The target was a GSKIP domain-containing protein from Symbiodiniaceae, possibly a single domain of the full protein. The binding site spanned a helical stretch, neighbouring strands and loops, and the C-terminal tail. All effects on binding, like the structures themselves, were computed rather than measured.

Target sequence: MLEPRPLAEDLYHYKEHYQDMFHELEIIRAVPGEPTAHFRLVSRLPSRRTVEVLLSESAFHVQKDSQEESTLRDAKFESFEQLLSSLDGAEVFGTRLCDLVSQRLREDAGDAKSEADDADL

Starting antibody Fv: VH: QVQLQQSGAELVKPGASVKLSCTPSGFYYNDLVIQWVKQRPEQGLEWIGRINLKSGKTKYDPKFQGKATITADTSSNTAYLQLSSLTSEDTAVYYCASTNGLFSSKNILFYWGQGTTVTVSS VL: DIEMTQSPSSLGVSVGEKVTMSCKSSQNLYDEDYEDNALAWYQQKPGQSPKLLIYWAEIQYSGVPDRFTGTGSGTDFTLTISSVKAEDLAVYYCQQFLRAPLTFGAGTKLELK

Modelled complex:
């Protein structure tokens, strides 16, 4: 029987592989063995919308939203991509996903982009 | 629960060297960048340089080249700052600071150690 | 190097007042990859390490009280405390993280009248 992945490992995966889809992902709490993890996601400009999300094996559950009159508060999503699409809107998400795929293809060809503080990290 | 634990205060003589340590704990991943920052008494903050604990790669402010050497020990997950040829101008609190340990972050100083006071006196 | 200039150097306030302080950079801090301004604000209380308050000029770090807000872009940035509390008495530093060497302003000291 496969052991469940630690939720902390999932957050690292999202940040590592989806970093260009958002502005920042802050890990608020991600303790191995706990049934939930808690993170904050900051969308890119122009929005800079922030949400705090409780992650479980079953859902991404939005706890807080910086946007007044939030339609996302208490919403549950089954995937990180669904969360991003709802946060940024389908058109923006689709554009960014296309850019991410293009970036991945260039990285596979050896044209990788590293951390922004000039090449040495 | 995330912490950067720094070594204790140092009282040293001019011309000597000192080696300060910074040990992260409570981070889920070991791919951390440790930054070193100097603060002289009653003065502001100066960035010295940084090290990626995984790769060992460093970057320095040119003002500190020849003065500061930043290293890491992967077996203990510890960063070090060595200061050489100490003078009274090296009397300061030395902080280590880090990003949140994930790839997409700029060199934003999310976490700070408690600081190590170095006093250079004859 | 990117120079960071803060003003005023010190500021006397009463509890409950709105406070603003300025940070100016010698170069535009806009990061094209992140499409945002690479500026952070830190709070340092006496005898303590700096604490992050604001990053990317306007994003409040988690756990920071809502009364702290950052604004600005390009070369001109402002930290605002909407209603000062006694525990806000500290030195506030701005810092650019666009490129090495990372540089800080000289700080603005917030004091009670």
């Amino acid at each position: 029987m496969l052991e469940p992945r630690p939720l902390a490992e999932d957050l690292y995966h999202y940040k590592e592989h989806y970093q260009d889809m958002f502005h920042e992902l802050e890990i608020i709490r991600a303790v191995p063995g706990e049934p939930t993890a808690h993170f904050r996601l900051v969308s890119r400009l122009p929005s800079r919308r922030t949400v705090e999300v409780l992650l479980s094996e079953s859902a991404f559950h939005v706890q807080k939203d910086s946007q007044e009159e939030s339609t996302l508060r208490d919403a549950k999503f089954e995937s990180f991509e669904q969360l991003l699409s709802s946060l940024d809107g389908a058109e923006v998400f689709g554009t960014r996903l296309c850019d991410l795929v293009s970036q991945r293809l260039r990285e596979d060809a050896g044209d990788a982009k590293s951390e922004a503080d000039d090449a040495d990290l | 629960q995330v912490q950067l634990q720094q070594s204790g205060a140092e009282l040293v003589k001019p011309g000597a060297s000192v080696k300060l340590s910074c040990t992260p704990s409570g981070f889920y991943y070991n791919d951390l960048v440790i930054q070193w920052v100097k603060q002289r008494p009653e003065q502001g903050l100066e960035w010295i340089g940084r090290i990626n604990l995984k790769s060992g790669k460093t970057k320095y402010d040119p003002k500190f080249q020849g003065k500061a050497t930043i290293t890491a020990d992967t077996s203990s997950n510890t960063a070090y700052l060595q200061l050489s040829s100490l003078t009274s101008e090296d009397t300061a609190v030395y902080y280590c600071a880090s990003t949140n340990g994930l790839f997409s972050s700029k060199n934003i100083l999310f976490y700070w150690g408690q600081g190590t006071t170095v006093t250079v006196s004859s | 190097d990117i120079e960071m200039t803060q003003s005023p150097s010190s500021l006397g306030v009463s509890v409950g007042e709105k406070v603003t302080m300025s940070c100016k950079s010698s170069q535009n801090l806009y990061d094209e990859d992140y499409e945002d301004n690479a500026l952070a604000w830190y709070q340092q209380k006496p005898g303590q390490s700096p604490k992050l308050l604001i990053y990317w000029a306007e994003i409040q770090y988690s756990g920071v009280p809502d009364r702290f807000t950052g604004t600005g872009s390009g070369t001109d940035f402002t930290l605002t405390i909407s209603s000062v509390k006694a525990e806000d008495l500290a030195v506030y530093y701005c810092q650019q993280f666009l490129r090495a060497p990372l540089t800080f302003g000289a700080g603005t000291k917030l004091e009670l009248k």

Binder residues are marked HC (heavy chain) or LC (light chain) and numbered sequentially along each chain. Unmarked residues belong to the target.

## Variant 1

HC F103Y was combined with LC D33S, Y55R and Y61M. HC F103 had rested on E16, LC Y55 on E24 and E26, and LC Y61 on E26. The bottom line was far poorer predicted binding. No reliable pose emerged, although losing both tyrosines beside E26 may have contributed.

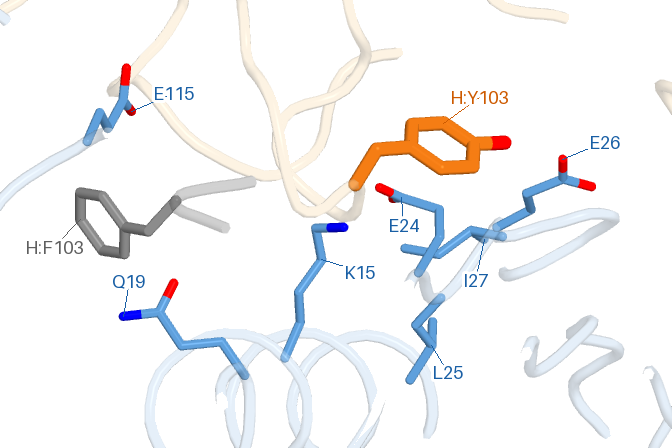
HC F103Y, overlaid on the earlier pose near K15, Q19 and E24, with the old side chain gray, the new one orange and target residues blue. Dashes in these pictures mark polar contacts in a single prediction; a bond that most other predictions lack is treated as absent in the text.

## Variant 2

HC G101Q and L102G accompanied LC S62H. HC G101 had grazed Y12, HC L102 had packed against Y12 and K15, and LC S62 had hydrogen-bonded to E26. These replacements strengthened predicted binding, and the variant became the working design. HC Q101 reached I27, while LC H62 bonded to E26 through both side chain and backbone and packed against I28. Added contact along this strand probably outweighed the lost leucine packing.

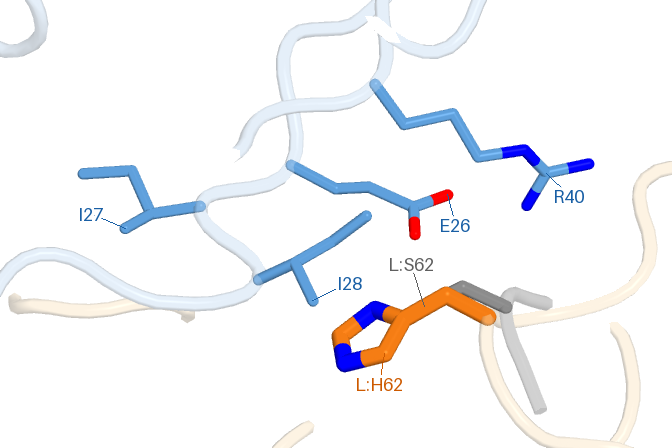
LC S62H beside E26, I28 and R40.

## Variant 3

HC Y29V joined LC E35M, W56Y and I59H. HC Y29 had contacted Y12, LC W56 had covered H23 and E24, and LC I59 had lain against H23, V42 and R48. Under these replacements, modelled binding was much worse. The pose shifted, and LC H59 retained only R48, suggesting that a polar ring suited the V42 surface poorly.

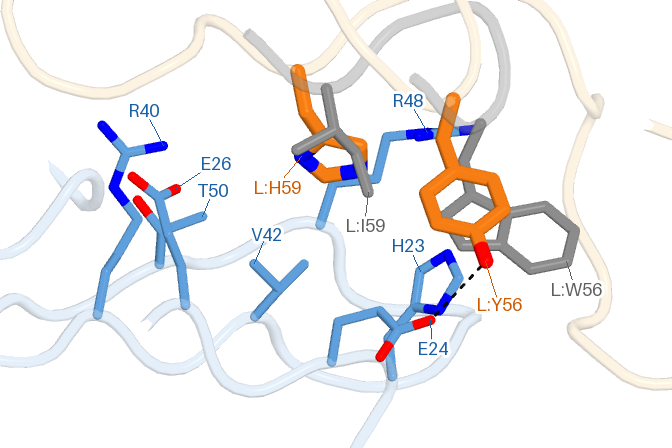
LC I59H and W56Y near H23, E24, V42 and R48.

## Variant 4

HC Y28H and N107F were paired with LC I59Y and Q60W. HC Y28 had packed on P6, A8 and E9 and hydrogen-bonded to E9. LC I59 had touched H23, V42 and R48, and the LC Q60 backbone had bonded to R40. Predicted recognition was far poorer than in the working design. Both LC positions kept their partners in a shifted pose, but HC H28 touched only Y12, making lost helix contact a plausible cause.

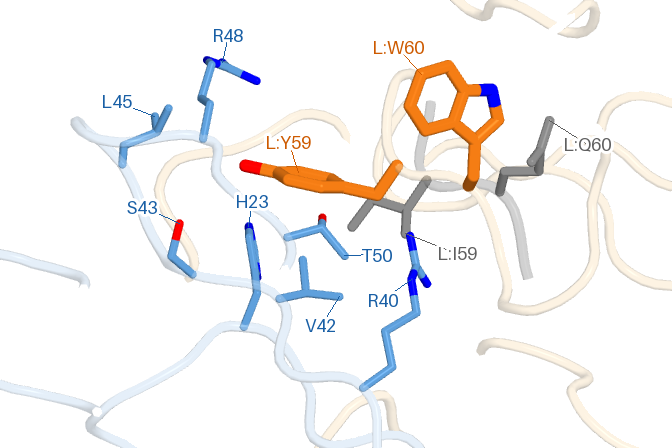
LC I59Y and Q60W near H23, R40 and V42.

## Variant 5

The replacements were HC V33H, R50I, Q101K and F103Y. HC R50 had contacted A119 and L121, HC Q101 had touched I27, and HC F103 had lain on K15. Overall, predicted binding was essentially unaffected, and the working design stood. HC K101 formed a salt bridge with E16, and HC Y103 met Q19 and D20. These gains may have been offset by losses in the shifted pose, including the bond from HC Y28 to E9.

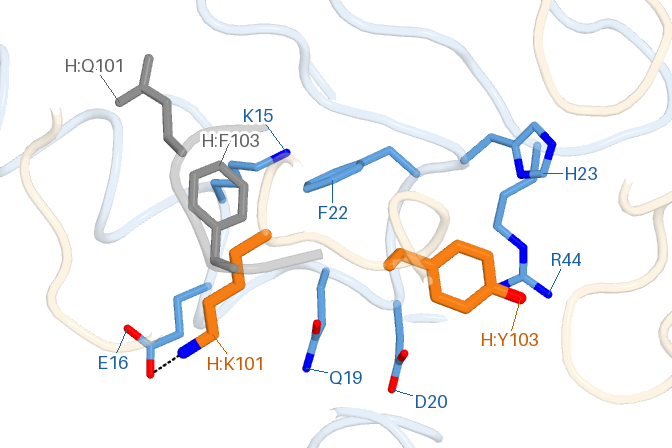
HC F103Y and Q101K near K15, E16, Q19 and D20, with the old binder overlaid on the new pose.

## Variant 6

HC D31V and I108T, at positions without steady contacts, came with LC D36E. LC D36 had hydrogen-bonded to H23, packed on L45 and formed a salt bridge with R48. The set greatly weakened predicted binding and left no dependable pose. Glutamate preserved the charge, so its extra length or the HC replacements may have been responsible.

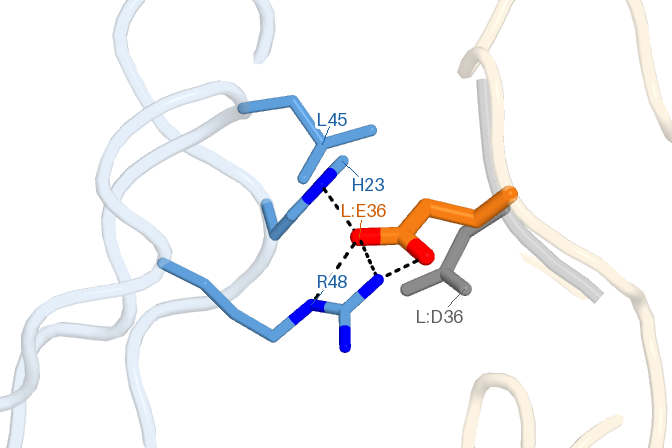
LC D36E beside H23, L45 and R48.

## Variant 7

HC Y28F and F103L were combined with LC D36Q and L102I. HC Y28 had bonded to E9, HC F103 had touched K15, and LC D36 had engaged H23 and R48. Under these changes, computed binding was far worse. The complex could not be placed confidently, perhaps because a hydrogen-bonding hydroxyl and a paired charge were removed together.

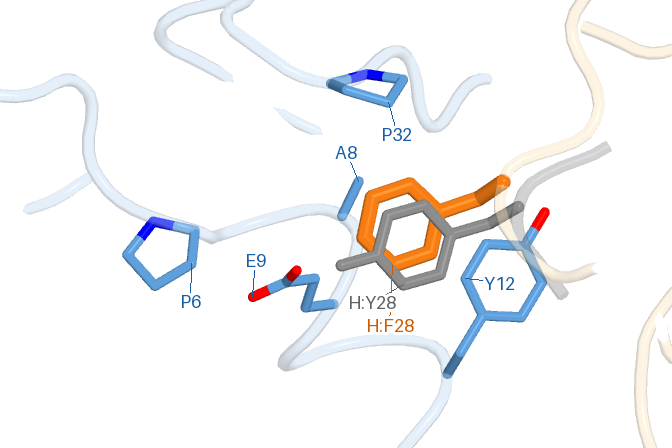
HC Y28F near P6, A8 and E9.

## Variant 8

HC F103Q, S105R and K106T accompanied LC Y34K. HC F103 had packed on K15, HC S105 had brushed A119, and LC Y34 had rested on H23. Predicted recognition improved, and this variant became the working design. HC Q103 hydrogen-bonded to K15 and the backbone of H23 and L25, while HC R105 packed on A119. An amide can donate and accept hydrogen bonds, which plausibly suited this polar surface, although its effect was not isolated.

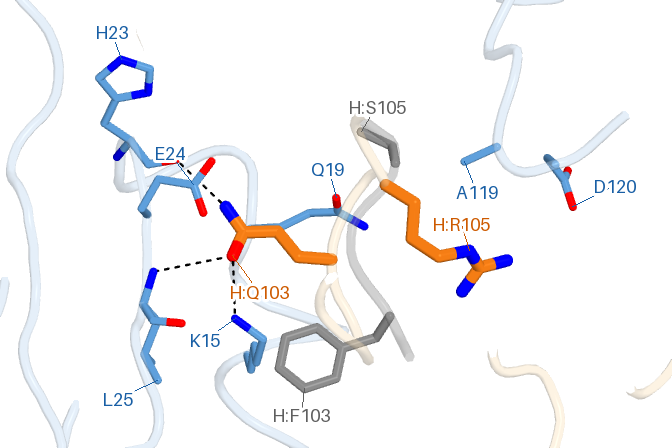
HC F103Q and S105R near K15, H23, L25 and A119, with the old binder overlaid on the new pose.

## Variant 9

HC Y29S and Y111P joined LC D36L and Y61E. HC Y29 had contacted Y12 and E16, LC D36 had engaged H23 and R48, and LC Y61 had lain on E26. The net result was much poorer predicted binding, without a credible pose. Leucine could not pair with R48, and glutamate may have been repelled by E26.

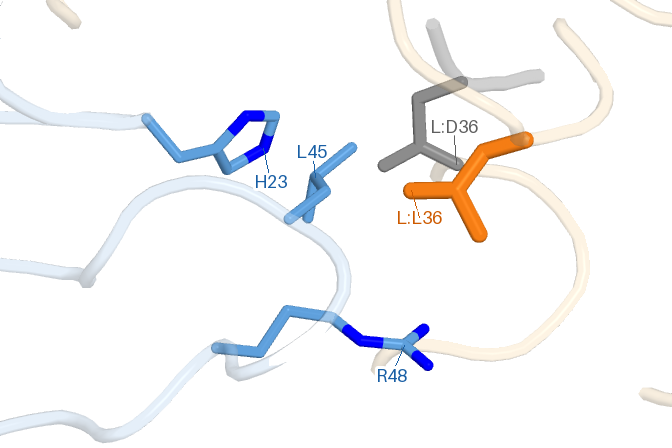
LC D36L beside H23, L45 and R48.

## Variant 10

LC I59L and Y61R altered residues that had packed against H23, V42 and R48, and against E26, respectively. The pair strengthened predicted binding and was carried forward. In a shifted pose, LC L59 lay on E24, R40 and V42, and HC N100 gained hydrogen bonds to K15 and the I27 backbone, though HC Q103 lost its bond to K15. LC R61 only skimmed E26 and R40, so the benefit may have come from reseating the binder.

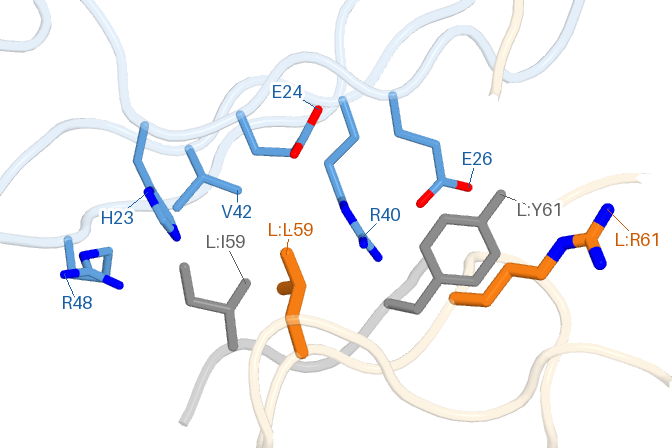
LC I59L and Y61R near E24, E26, R40 and V42.

## Variant 11

HC F110Y came with LC D36E, L59I and R99W. HC F110 had packed on E26, LC D36 had engaged H23 and R48, and LC L59 had covered E24, R40 and V42. Under this combination, predicted binding was much worse. LC E36 kept the hydrogen bond and salt bridge, so charge alone did not suffice. The likelier cost was a shift that drew HC Y110 and HC N100 away from E26.

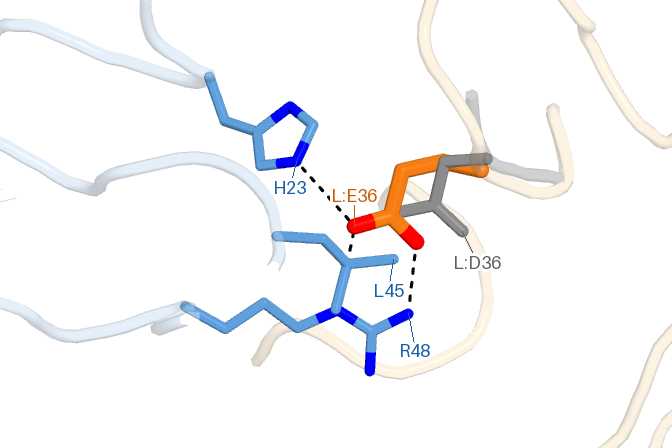
LC D36E near H23, L45 and R48, with the old binder overlaid on the new pose.

## Variant 12

HC N107S and LC Y30F and L102R changed peripheral positions. HC N107 had grazed D120, LC Y30 had grazed L45, and LC L102 had made no steady contact. Predicted recognition roughly equalled that of the working design, which was retained. LC R102 formed a salt bridge with D120, but pairing with a probably flexible tail seemed to add little.

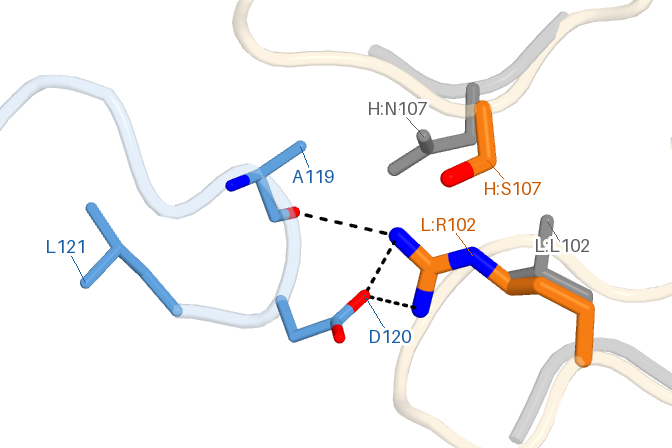
LC L102R and HC N107S near A119, D120 and L121.

## Variant 13

HC G102T and F110Y were combined with LC D36I and F97S. HC G102 had brushed Y12 and K15, HC F110 had lain on E26, and LC D36 had bonded to H23 and R48. The upshot was far poorer predicted binding. LC I36 scarcely reached H23, and HC N100 lost K15 and E26 as the pose moved. Losing these polar contacts probably contributed.

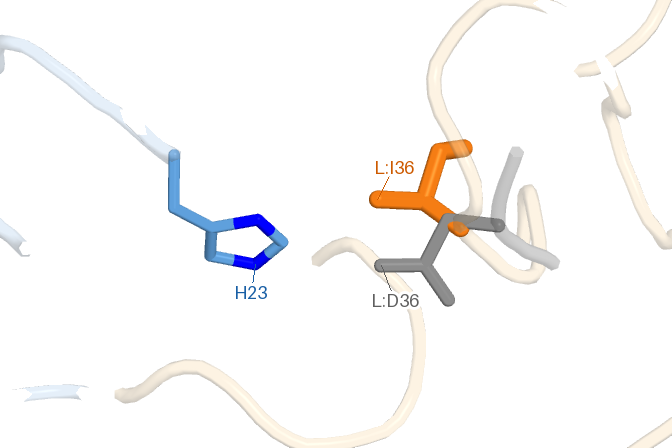
LC D36I beside H23, with the old binder overlaid on the new pose.

## Variant 14

HC Q101D joined LC Y55L, H62E and L98M. HC Q101 had contacted Y12, K15 and I27, LC Y55 had hydrogen-bonded to E26 and R40, and LC H62 had met E26 and I28. These replacements weakened predicted binding. LC L55 kept only its packing on E24, and LC E62 sat near E26 and E52. Lost hydrogen bonds and like-charge repulsion were both plausible causes.

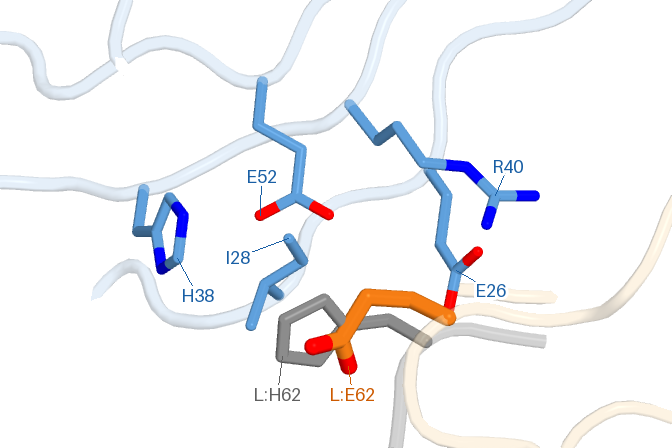
LC H62E near E26, I28 and E52.

## Variant 15

HC Y29G and T106M accompanied LC D36F. HC Y29 had packed on Y12, and LC D36 had bonded to H23 and R48. Under these replacements, modelled binding was far worse. HC G29 lost Y12, while LC F36 packed on H23 and R48 without either polar bond. Salt bridges gained elsewhere apparently did not compensate.

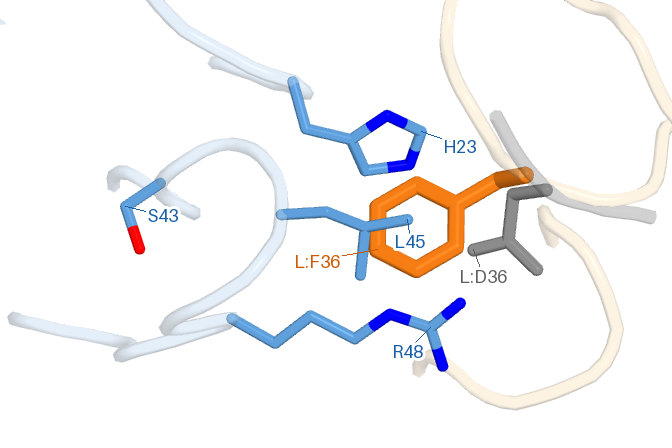
LC D36F near H23, L45 and R48.

## Variant 16

HC S104M and F110M were paired with LC Y55N. HC S104 had grazed D120, while HC F110 and LC Y55 had both packed on E26. Predicted recognition was far poorer than in the working design. Neither new residue held E26, and HC N100 lost E26 and I27, suggesting that the two rings had helped seat the binder on this strand.

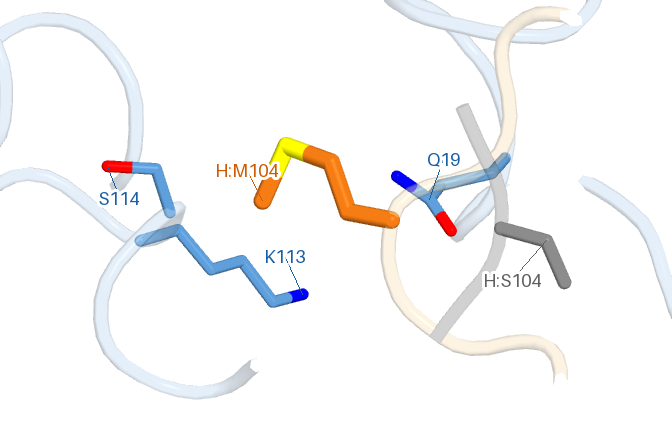
HC S104M near Q19, with the old binder overlaid on the new pose.

## The resulting design

Variant 10 was the best overall, with a confidently modelled interface and far better predicted binding than the starting Fv. It carried HC G101Q, L102G, F103Q, S105R and K106T, and LC Y34K, I59L, Y61R and S62H.

Final sequence: VH: QVQLQQSGAELVKPGASVKLSCTPSGFYYNDLVIQWVKQRPEQGLEWIGRINLKSGKTKYDPKFQGKATITADTSSNTAYLQLSSLTSEDTAVYYCASTNQGQSRTNILFYWGQGTTVTVSS VL: DIEMTQSPSSLGVSVGEKVTMSCKSSQNLYDEDKEDNALAWYQQKPGQSPKLLIYWAELQRHGVPDRFTGTGSGTDFTLTISSVKAEDLAVYYCQQFLRAPLTFGAGTKLELK

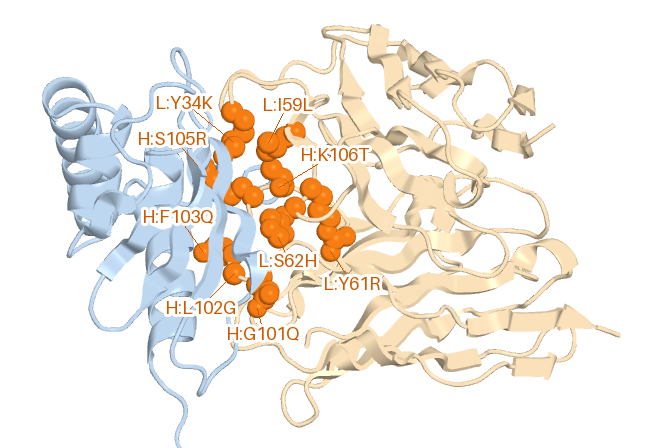
The final complex, with the target pale blue, the binder pale orange and side chains differing from the start as orange spheres.

Because replacements were always made in groups, preferences at single positions remained inferences. On the strands, the predictions favored aspartate at LC 36 for H23 and R48, tyrosine at LC 55 for E24, E26 and R40, and leucine at LC 59 over V42. They also favored histidine at LC 62 beside I28 and phenylalanine at HC 110 on E26. Along the helix, they favored tyrosines at HC 28 and 29 against E9 and Y12. Amides suited HC 100, 101 and 103, the first two linking the helix to I27, although the partners of HC Q103 varied and it finally rested on E16.

The predictions argued against replacing LC D36, even with glutamate, against shrinking the aromatic residues on Y12 and E26, and against adding acidic side chains near E26 and E52. Extra contacts with the C-terminal tail brought no clear predicted benefit of their own.